# Replacements in a nanobody against a bacterial ribosome-associated protein

This site on a bacterial ribosome-associated protein poses a mixed chemical problem. Hydrophobic side chains from a helix and a strand lie among acidic groups and exposed backbone, so a binder has to cover a greasy surface while satisfying the polar atoms around it.

Target sequence: MSEAEERPNEGETIQLDKFLKLADLAESGGAAKHLVRSGAIRVNGEVETRRGRKLKHGDVVNVNGEDFVIETTPDTGEADEEAPES

Starting nanobody (VHH): QVQLQESGGGLVQAGGSLRLSCAASGRTSSLKTYGWFRQAPGKEREFVTAITRRSGMPNYADSVKGRFTISRDNAKNTAYLQMNSLKPEDTAVYYCAGSTRGLSTTAERYDYWGQGTQVTVSS

The two are predicted to dock like this:
Amino acid sequence: MSEAEERPNEGETIQLDKFLKLADLAESGGAAKHLVRSGAIRVNGEVETRRGRKLKHGDVVNVNGEDFVIETTPDTGEADEEAPES
Amino acid sequence: QVQLQESGGGLVQAGGSLRLSCAASGRTSSLKTYGWFRQAPGKEREFVTAITRRSGMPNYADSVKGRFTISRDNAKNTAYLQMNSLKPEDTAVYYCAGSTRGLSTTAERYDYWGQGTQVTVSS
């Protein structure tokens, strides 16, 4: 039963509550936790109540009826990679 | 409170590229999100992409993924939209929008709007 045996290491992921904070859809970690636990969030069309749900590139998160496609790849030209010059 | 001014629109052949800029001025410290929307003649305004100012987290409409890239430069209070592999169906007036709230694909959640810049993609 322990996931501790195998680190989730299939490339870049982001936890759902962190996504909500980074997207400024929750003002704090507590607010993000509450939002997820309320059942207001769907991932790939299914209600998700686990705030630590790991999101992969291409996952679709629905918040308040709006879909957000997760972009976690480190590739150049992807949305997660800011300008080539910081 | 916040003024947005787009630039960079124009005429380009299919397959070409353009880069749009959106310069924010005024009380920009309250601004959390830049968005880009577009409106073709006779159609409703549609979401293209958005990016948060603080974290730089982007979101893209399906129709532009892999072809368009949004970025921002907070020192210049400016968002950019790099548009590659342009198609005739990308022809529209492109509007920059700003919100004091987080990411959104819904135009009604954006508080500030630019005047729009025409992008025309010829076949």

Residues are numbered sequentially along each chain, not by an antibody scheme. At the start, the nanobody's CDR2 lies across the target helix at Phe19, Leu22 and Ala23 and reaches the strand at Phe68 and Val69, while CDR3 stretches from target Asp24 to Glu66. Every structure and outcome here is a computed view of the interface, and none is measured in a laboratory.

Mutant 1. I51T replaces a CDR2 isoleucine that has no lasting contact with the target. Predicted binding is greatly reduced, and the nanobody can no longer be placed reliably. Contacts do not explain this, but Ile51 may support CDR2 from within, a job for which threonine is probably too small and polar.

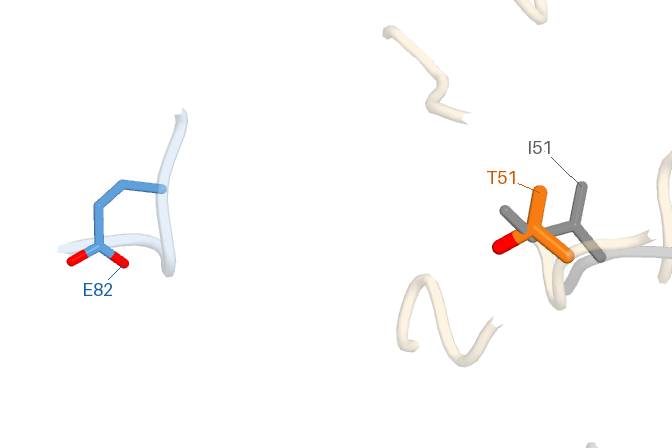
I51T near target Glu82, with the old side chain in gray, the new one in orange and the target in blue. Dashes in these pictures mark polar contacts in a single prediction; the text counts only contacts that most of the models share.

Mutant 2. T106S removes a methyl group from CDR3's Thr106, which hydrogen bonds to target Glu66 through both backbone and side chain. The replacement is predicted to be harmless, though no improvement, and is not kept. The nanobody shifts and only the backbone bond remains at this position, suggesting that the side-chain bond is dispensable.

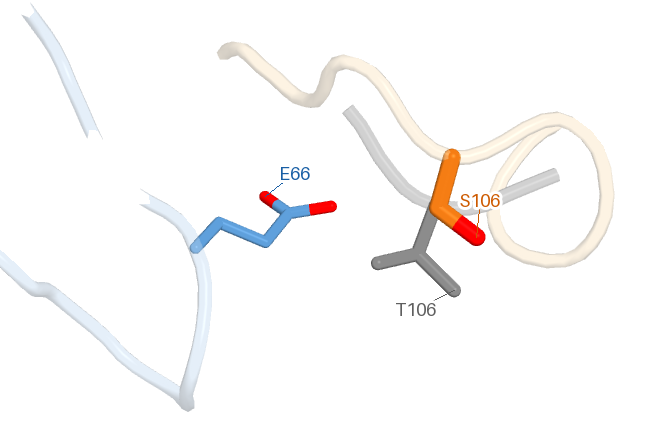
T106S beside target Glu66.

Mutant 3. G102A adds a methyl group to Gly102 in CDR3, whose backbone hydrogen bonds to that of target Asp24. This is predicted to diminish binding severely. No convincing complex forms, perhaps because the loop needs backbone angles that favor glycine or has no room for a side chain.

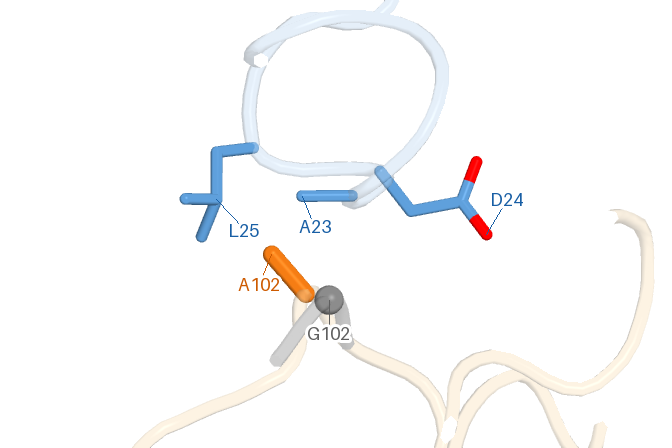
G102A laid onto the earlier design's pose, with target Ala23, Asp24 and Leu25.

Mutant 4. R54K exchanges one positive residue for another in CDR2, where Arg54 forms a salt bridge with target Asp24 and a hydrogen bond to the backbone of Lys21. Predicted binding is essentially unchanged, and arginine stays. The lysine finds no steady partner, so the arginine's polar contacts probably add little, as often happens where water competes for them.

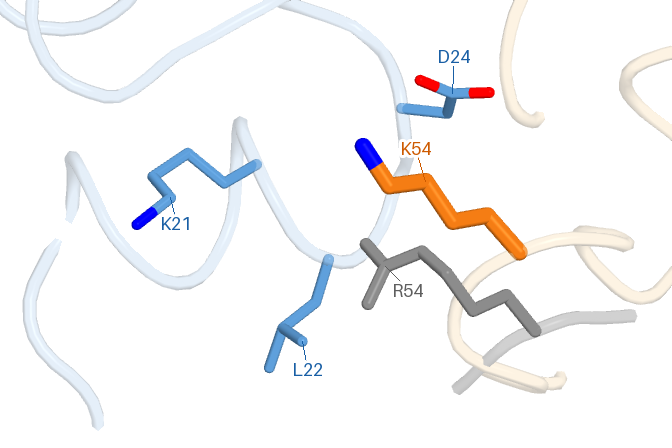
R54K with target Lys21, Leu22 and Asp24.

Mutant 5. N59W puts a large aromatic ring in place of CDR2's Asn59, which rests against target Phe68 and hydrogen bonds to the backbone of Val69. The replacement is predicted to boost binding, making this the best design so far. Trp59 gives up that bond but lies against target Phe19, Phe68, Val69 and Ile70, and covering this hydrophobic patch likely outweighs the loss. Elsewhere, binder Thr52 gains a bond to the backbone of target Leu22, while binder Gly102 loses its bond to Asp24.

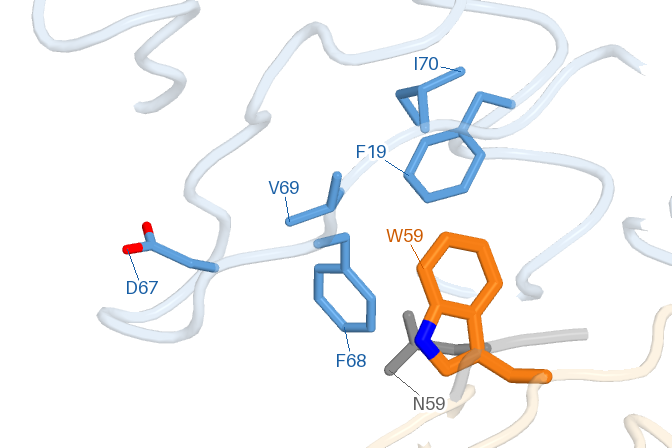
N59W with target Phe19, Asp67, Phe68, Val69 and Ile70.

Mutant 6. M57I, made with Trp59 in place, changes the CDR2 methionine that sits on Phe19, Leu22 and Ala23 of the target helix. It is predicted to be very harmful, leaving no dependable binding orientation. Both residues are hydrophobic, so shape is the likely issue: methionine can bend along the helix, whereas isoleucine is shorter and branches next to the backbone.

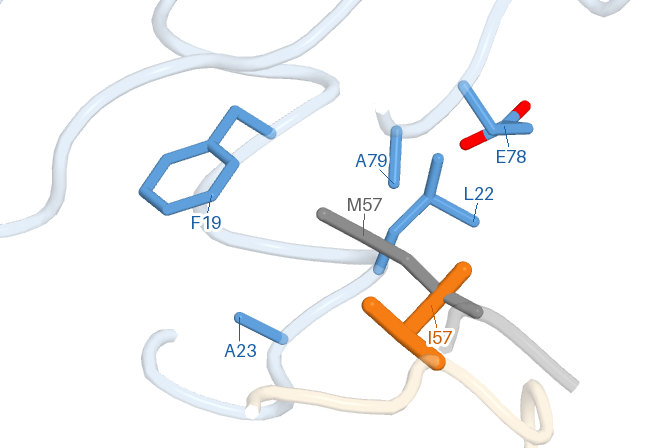
M57I with target Phe19, Leu22, Ala23, Glu78 and Ala79.

Mutant 7. S104H enlarges a CDR3 serine that hydrogen bonds to target Glu66. Predicted binding is sharply reduced. Histidine still bonds to Glu66, but the nanobody moves and its Arg54 lets go of the target's Lys21 backbone. The ring may fit only by displacing the surrounding interface.

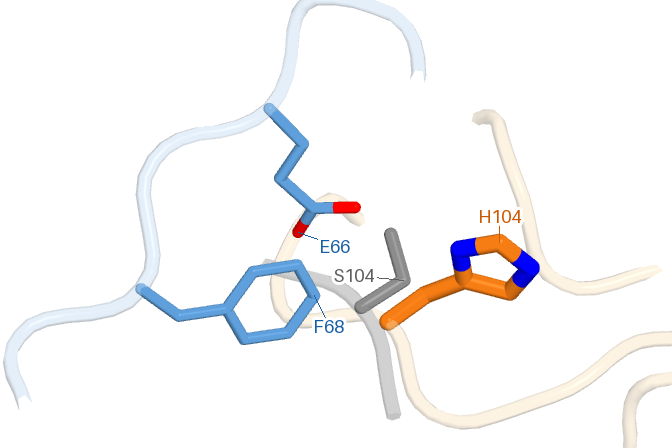
S104H with target Glu66 and Phe68.

Mutant 8. G102A returns in the Trp59 design, where Gly102 only grazes target Ala23, Asp24 and Leu25. Again it is predicted to diminish binding drastically, and the complex is poorly defined. The bond to Asp24 is already absent, so its loss cannot be the cause, which strengthens the case for loop geometry or crowding.

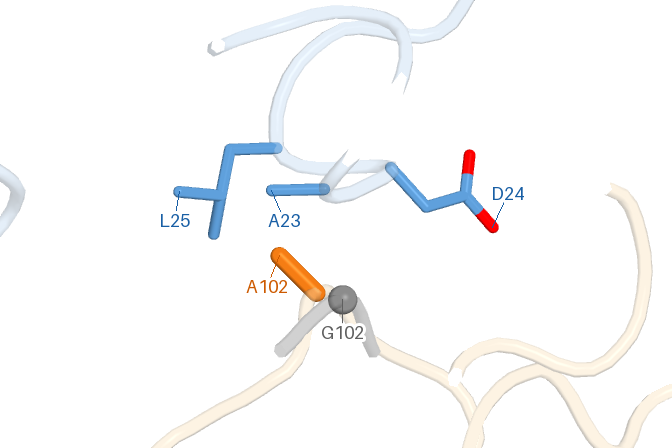
G102A superimposed on the earlier design's pose, beside target Ala23, Asp24 and Leu25.

Mutant 9. P58T replaces the CDR2 proline between Met57 and Trp59, a residue with no persistent target contact. This is predicted to be strongly harmful, and the nanobody's placement becomes uncertain. The contacts offer no explanation, although the proline ring may restrain the backbone so that its neighbors face the target.

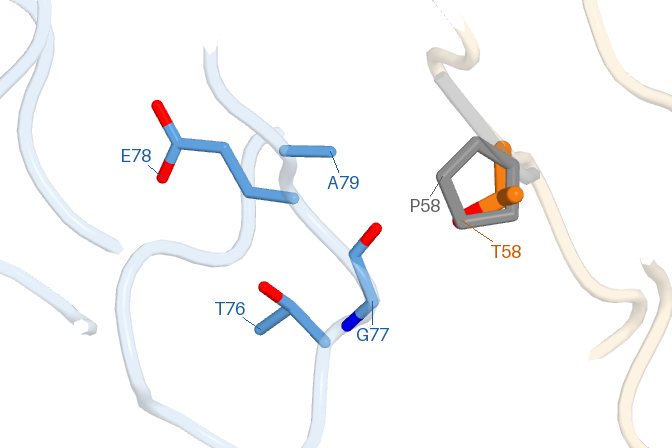
P58T laid onto the earlier design's pose, with target Thr76, Gly77, Glu78 and Ala79.

Mutant 10. T105H changes CDR3's Thr105, which at this stage hydrogen bonds to target Glu66 through backbone and side chain. Predicted binding is improved, and His105 joins Trp59 in the best design so far. It keeps the backbone bond, leans on target Glu66 and Phe68, and hydrogen bonds to the backbone of Asp67. A flat ring bearing polar nitrogens seems well matched to this partly aromatic, partly polar strand. Binder Arg109 also gains a salt bridge to Glu66 and binder Arg54 a bond to the target's Glu27 backbone, while Thr52 loses its bond to target Leu22.

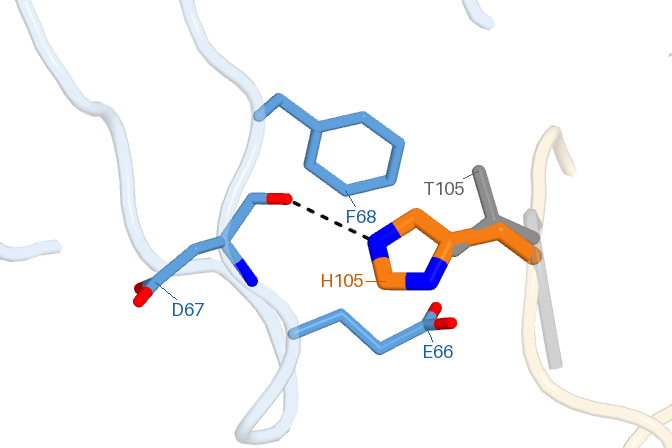
T105H with target Glu66, Asp67 and Phe68.

Mutant 11. T106S is now made next to His105, where Thr106 presses against target Glu66 as well as hydrogen bonding to it. Predicted binding stays about level, so threonine remains. Serine keeps the backbone and side-chain bonds and loses the packing, which implies that the methyl group matters little.

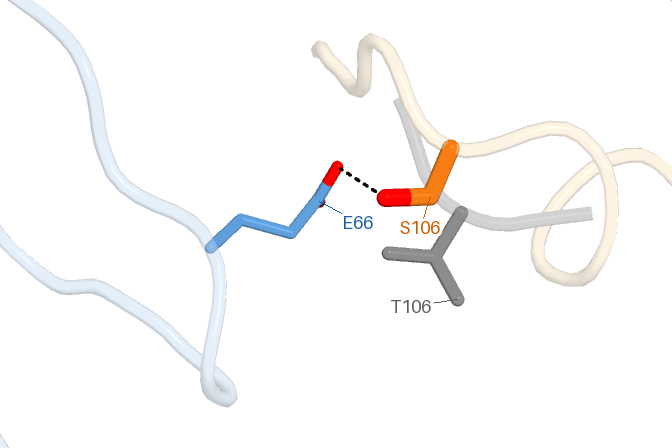
T106S and target Glu66.

Mutant 12. P58A puts a small nonpolar residue at CDR2's Pro58, which still has no steady hold on the target. Predicted binding is much reduced, with no credible docked arrangement. Since alanine fares like threonine, the missing proline ring is a likelier cause than threonine's branching or polarity.

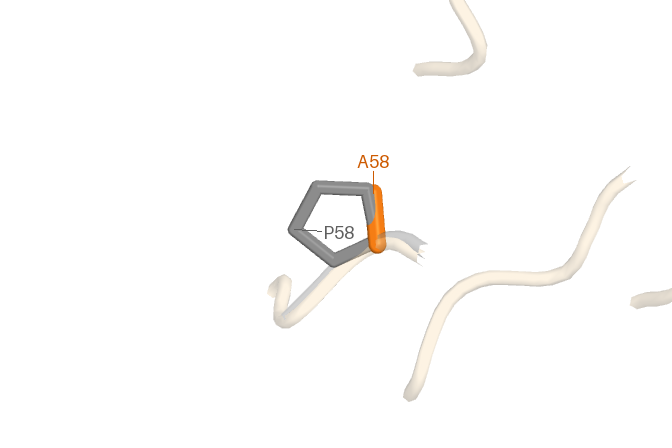
P58A laid onto the earlier design's pose, with no target residue near enough to draw.

Mutant 13. L103Y changes the CDR3 leucine that nestles against target Ala23 and Phe68 and makes a backbone-to-backbone hydrogen bond with Ala23. It is predicted to be highly harmful, and no trustworthy pose emerges. The space between helix and strand probably cannot take a longer, rigid ring with a polar tip.

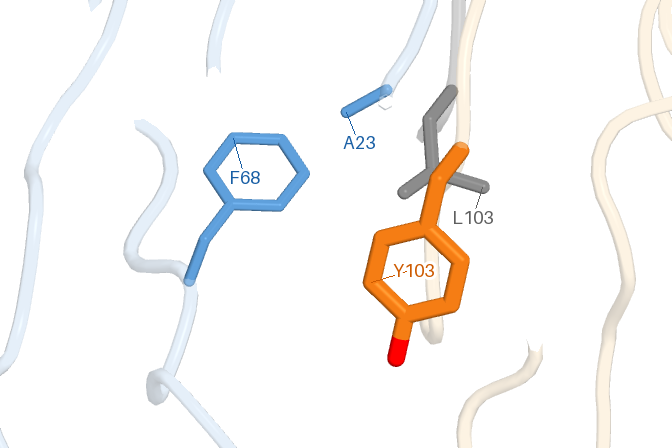
L103Y with target Ala23 and Phe68.

Mutant 14. R54P replaces CDR2's Arg54, which now pairs with target Asp24 and bonds to the backbones of Lys21 and Glu27. The replacement is predicted to diminish binding greatly, leaving the orientation unresolved. Lysine sheds the arginine's contacts without penalty in mutant 4, so the likelier trouble is proline's constrained backbone and missing amide hydrogen.

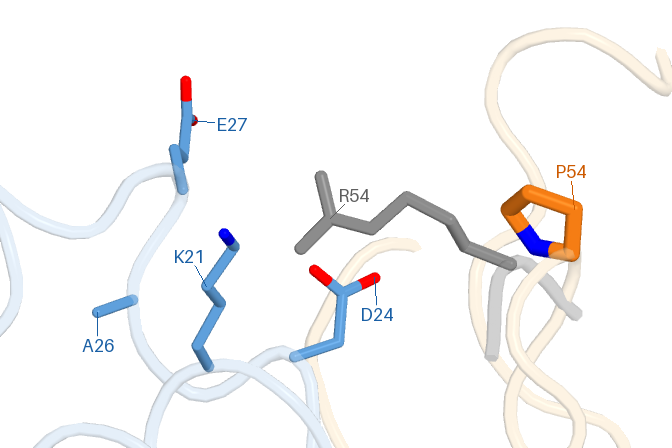
R54P laid onto the earlier design's pose, with target Lys21, Asp24, Ala26 and Glu27.

Mutant 15. L103V shortens the CDR3 leucine lying against target Ala23 and Phe68. Predicted binding is reduced by a wide margin. Valine keeps both partners and the backbone bond, but the nanobody repositions, with its Gly102 regaining the bond to target Asp24 and its Arg54 losing the one to Glu27. The shorter side chain may reach these partners only at the expense of the overall fit. Taken with tyrosine, this suggests a space sized for leucine.

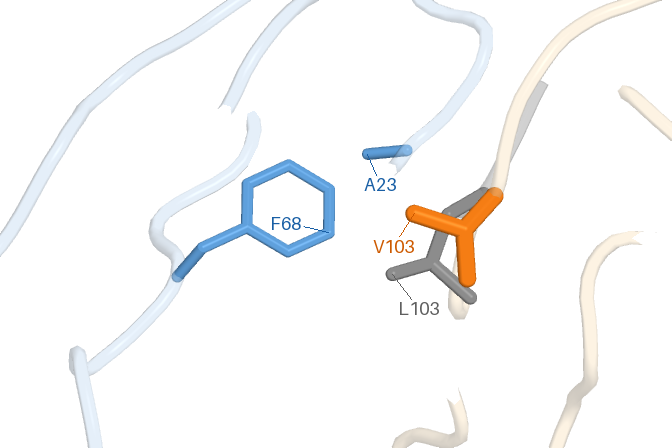
L103V with target Ala23 and Phe68.

Mutant 16. R109K alters the CDR3 arginine that lies against target Asn64 and Glu66 and forms a salt bridge with the latter. It is predicted to be harmless but brings no gain, and arginine is retained. Lysine merely brushes those residues, and binder Arg54 loses its bond to target Glu27. Neither that bond nor the salt bridge appears to carry much weight.

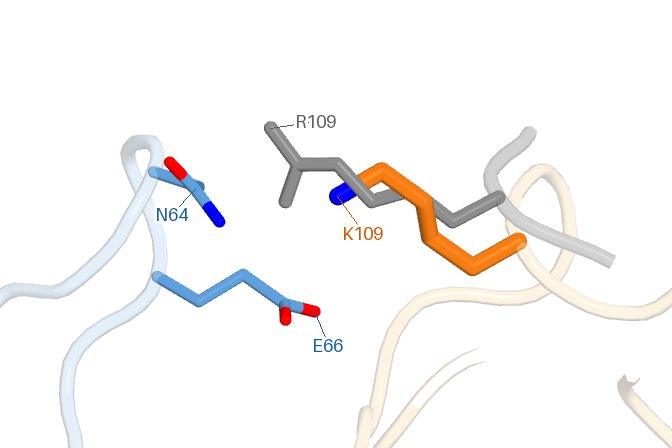
R109K with target Asn64 and Glu66.

Mutant 17. W59Y swaps aromatic rings in CDR2, where Trp59 currently touches target Phe19, Phe68 and Val69. The replacement is predicted to be helpful and is kept. Tyr59 gives up Phe19, stays against Phe68 and Val69, and hydrogen bonds to the Val69 backbone, plausibly combining tryptophan's aromatic packing with asparagine's polar contact. Binder Asp62 also no longer sits close to target Glu71, which may ease repulsion, and binder Arg54 loses its bond to target Glu27.

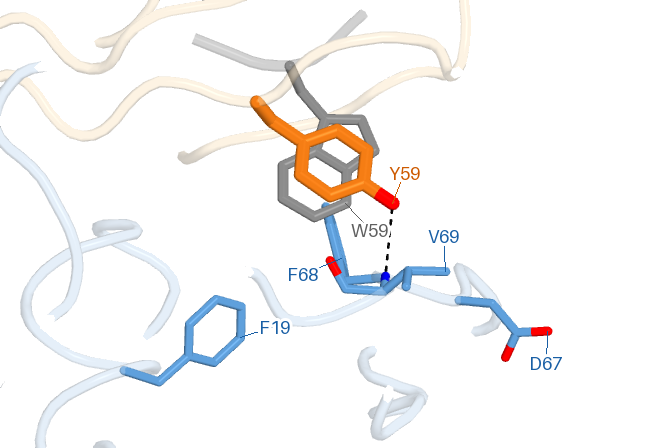
W59Y with target Phe19, Asp67, Phe68 and Val69.

The best design overall is mutant 17, which carries N59Y and T105H relative to the start. Its predicted binding is greatly improved over the starting nanobody, and its interface is modelled with confidence.

Final sequence: QVQLQESGGGLVQAGGSLRLSCAASGRTSSLKTYGWFRQAPGKEREFVTAITRRSGMPYYADSVKGRFTISRDNAKNTAYLQMNSLKPEDTAVYYCAGSTRGLSHTAERYDYWGQGTQVTVSS

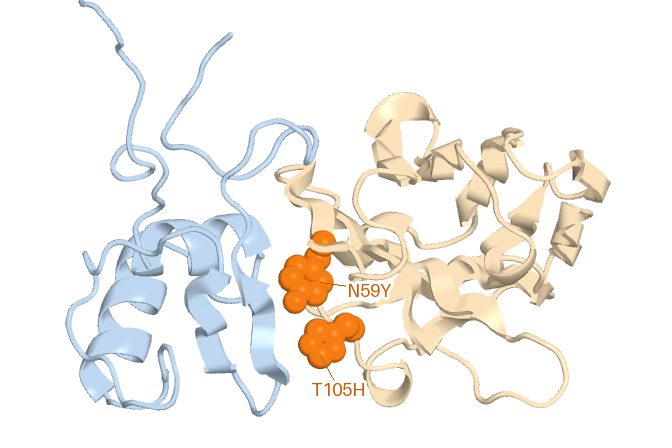
The whole final complex, with the target in pale blue, the binder in pale orange and the side chains that differ from the start as orange spheres.

The predictions favor a binder that covers the target's hydrophobic patch while hydrogen bonding to the adjoining strand backbone. Binder positions 59 and 105 do best with rings that can do both, tyrosine and histidine, each touching target Phe68. Against the helix, the preferred binder residues are flexible Met57 and closely fitting Leu103. Target Glu66 is held by binder residues 104 to 106, with a small serine favored at 104 and either threonine or serine at 106. The salt bridges from binder positions 54 and 109 look secondary, since lysine serves about as well at each.

The replacements to avoid are those likely to disturb shape: isoleucine's branching at 57, a larger or smaller residue at 103, bulk at 104 and proline at 54. The predictions also favor keeping the binder's Ile51, Pro58 and Gly102, which touch the target little but probably hold the contacting loops in position.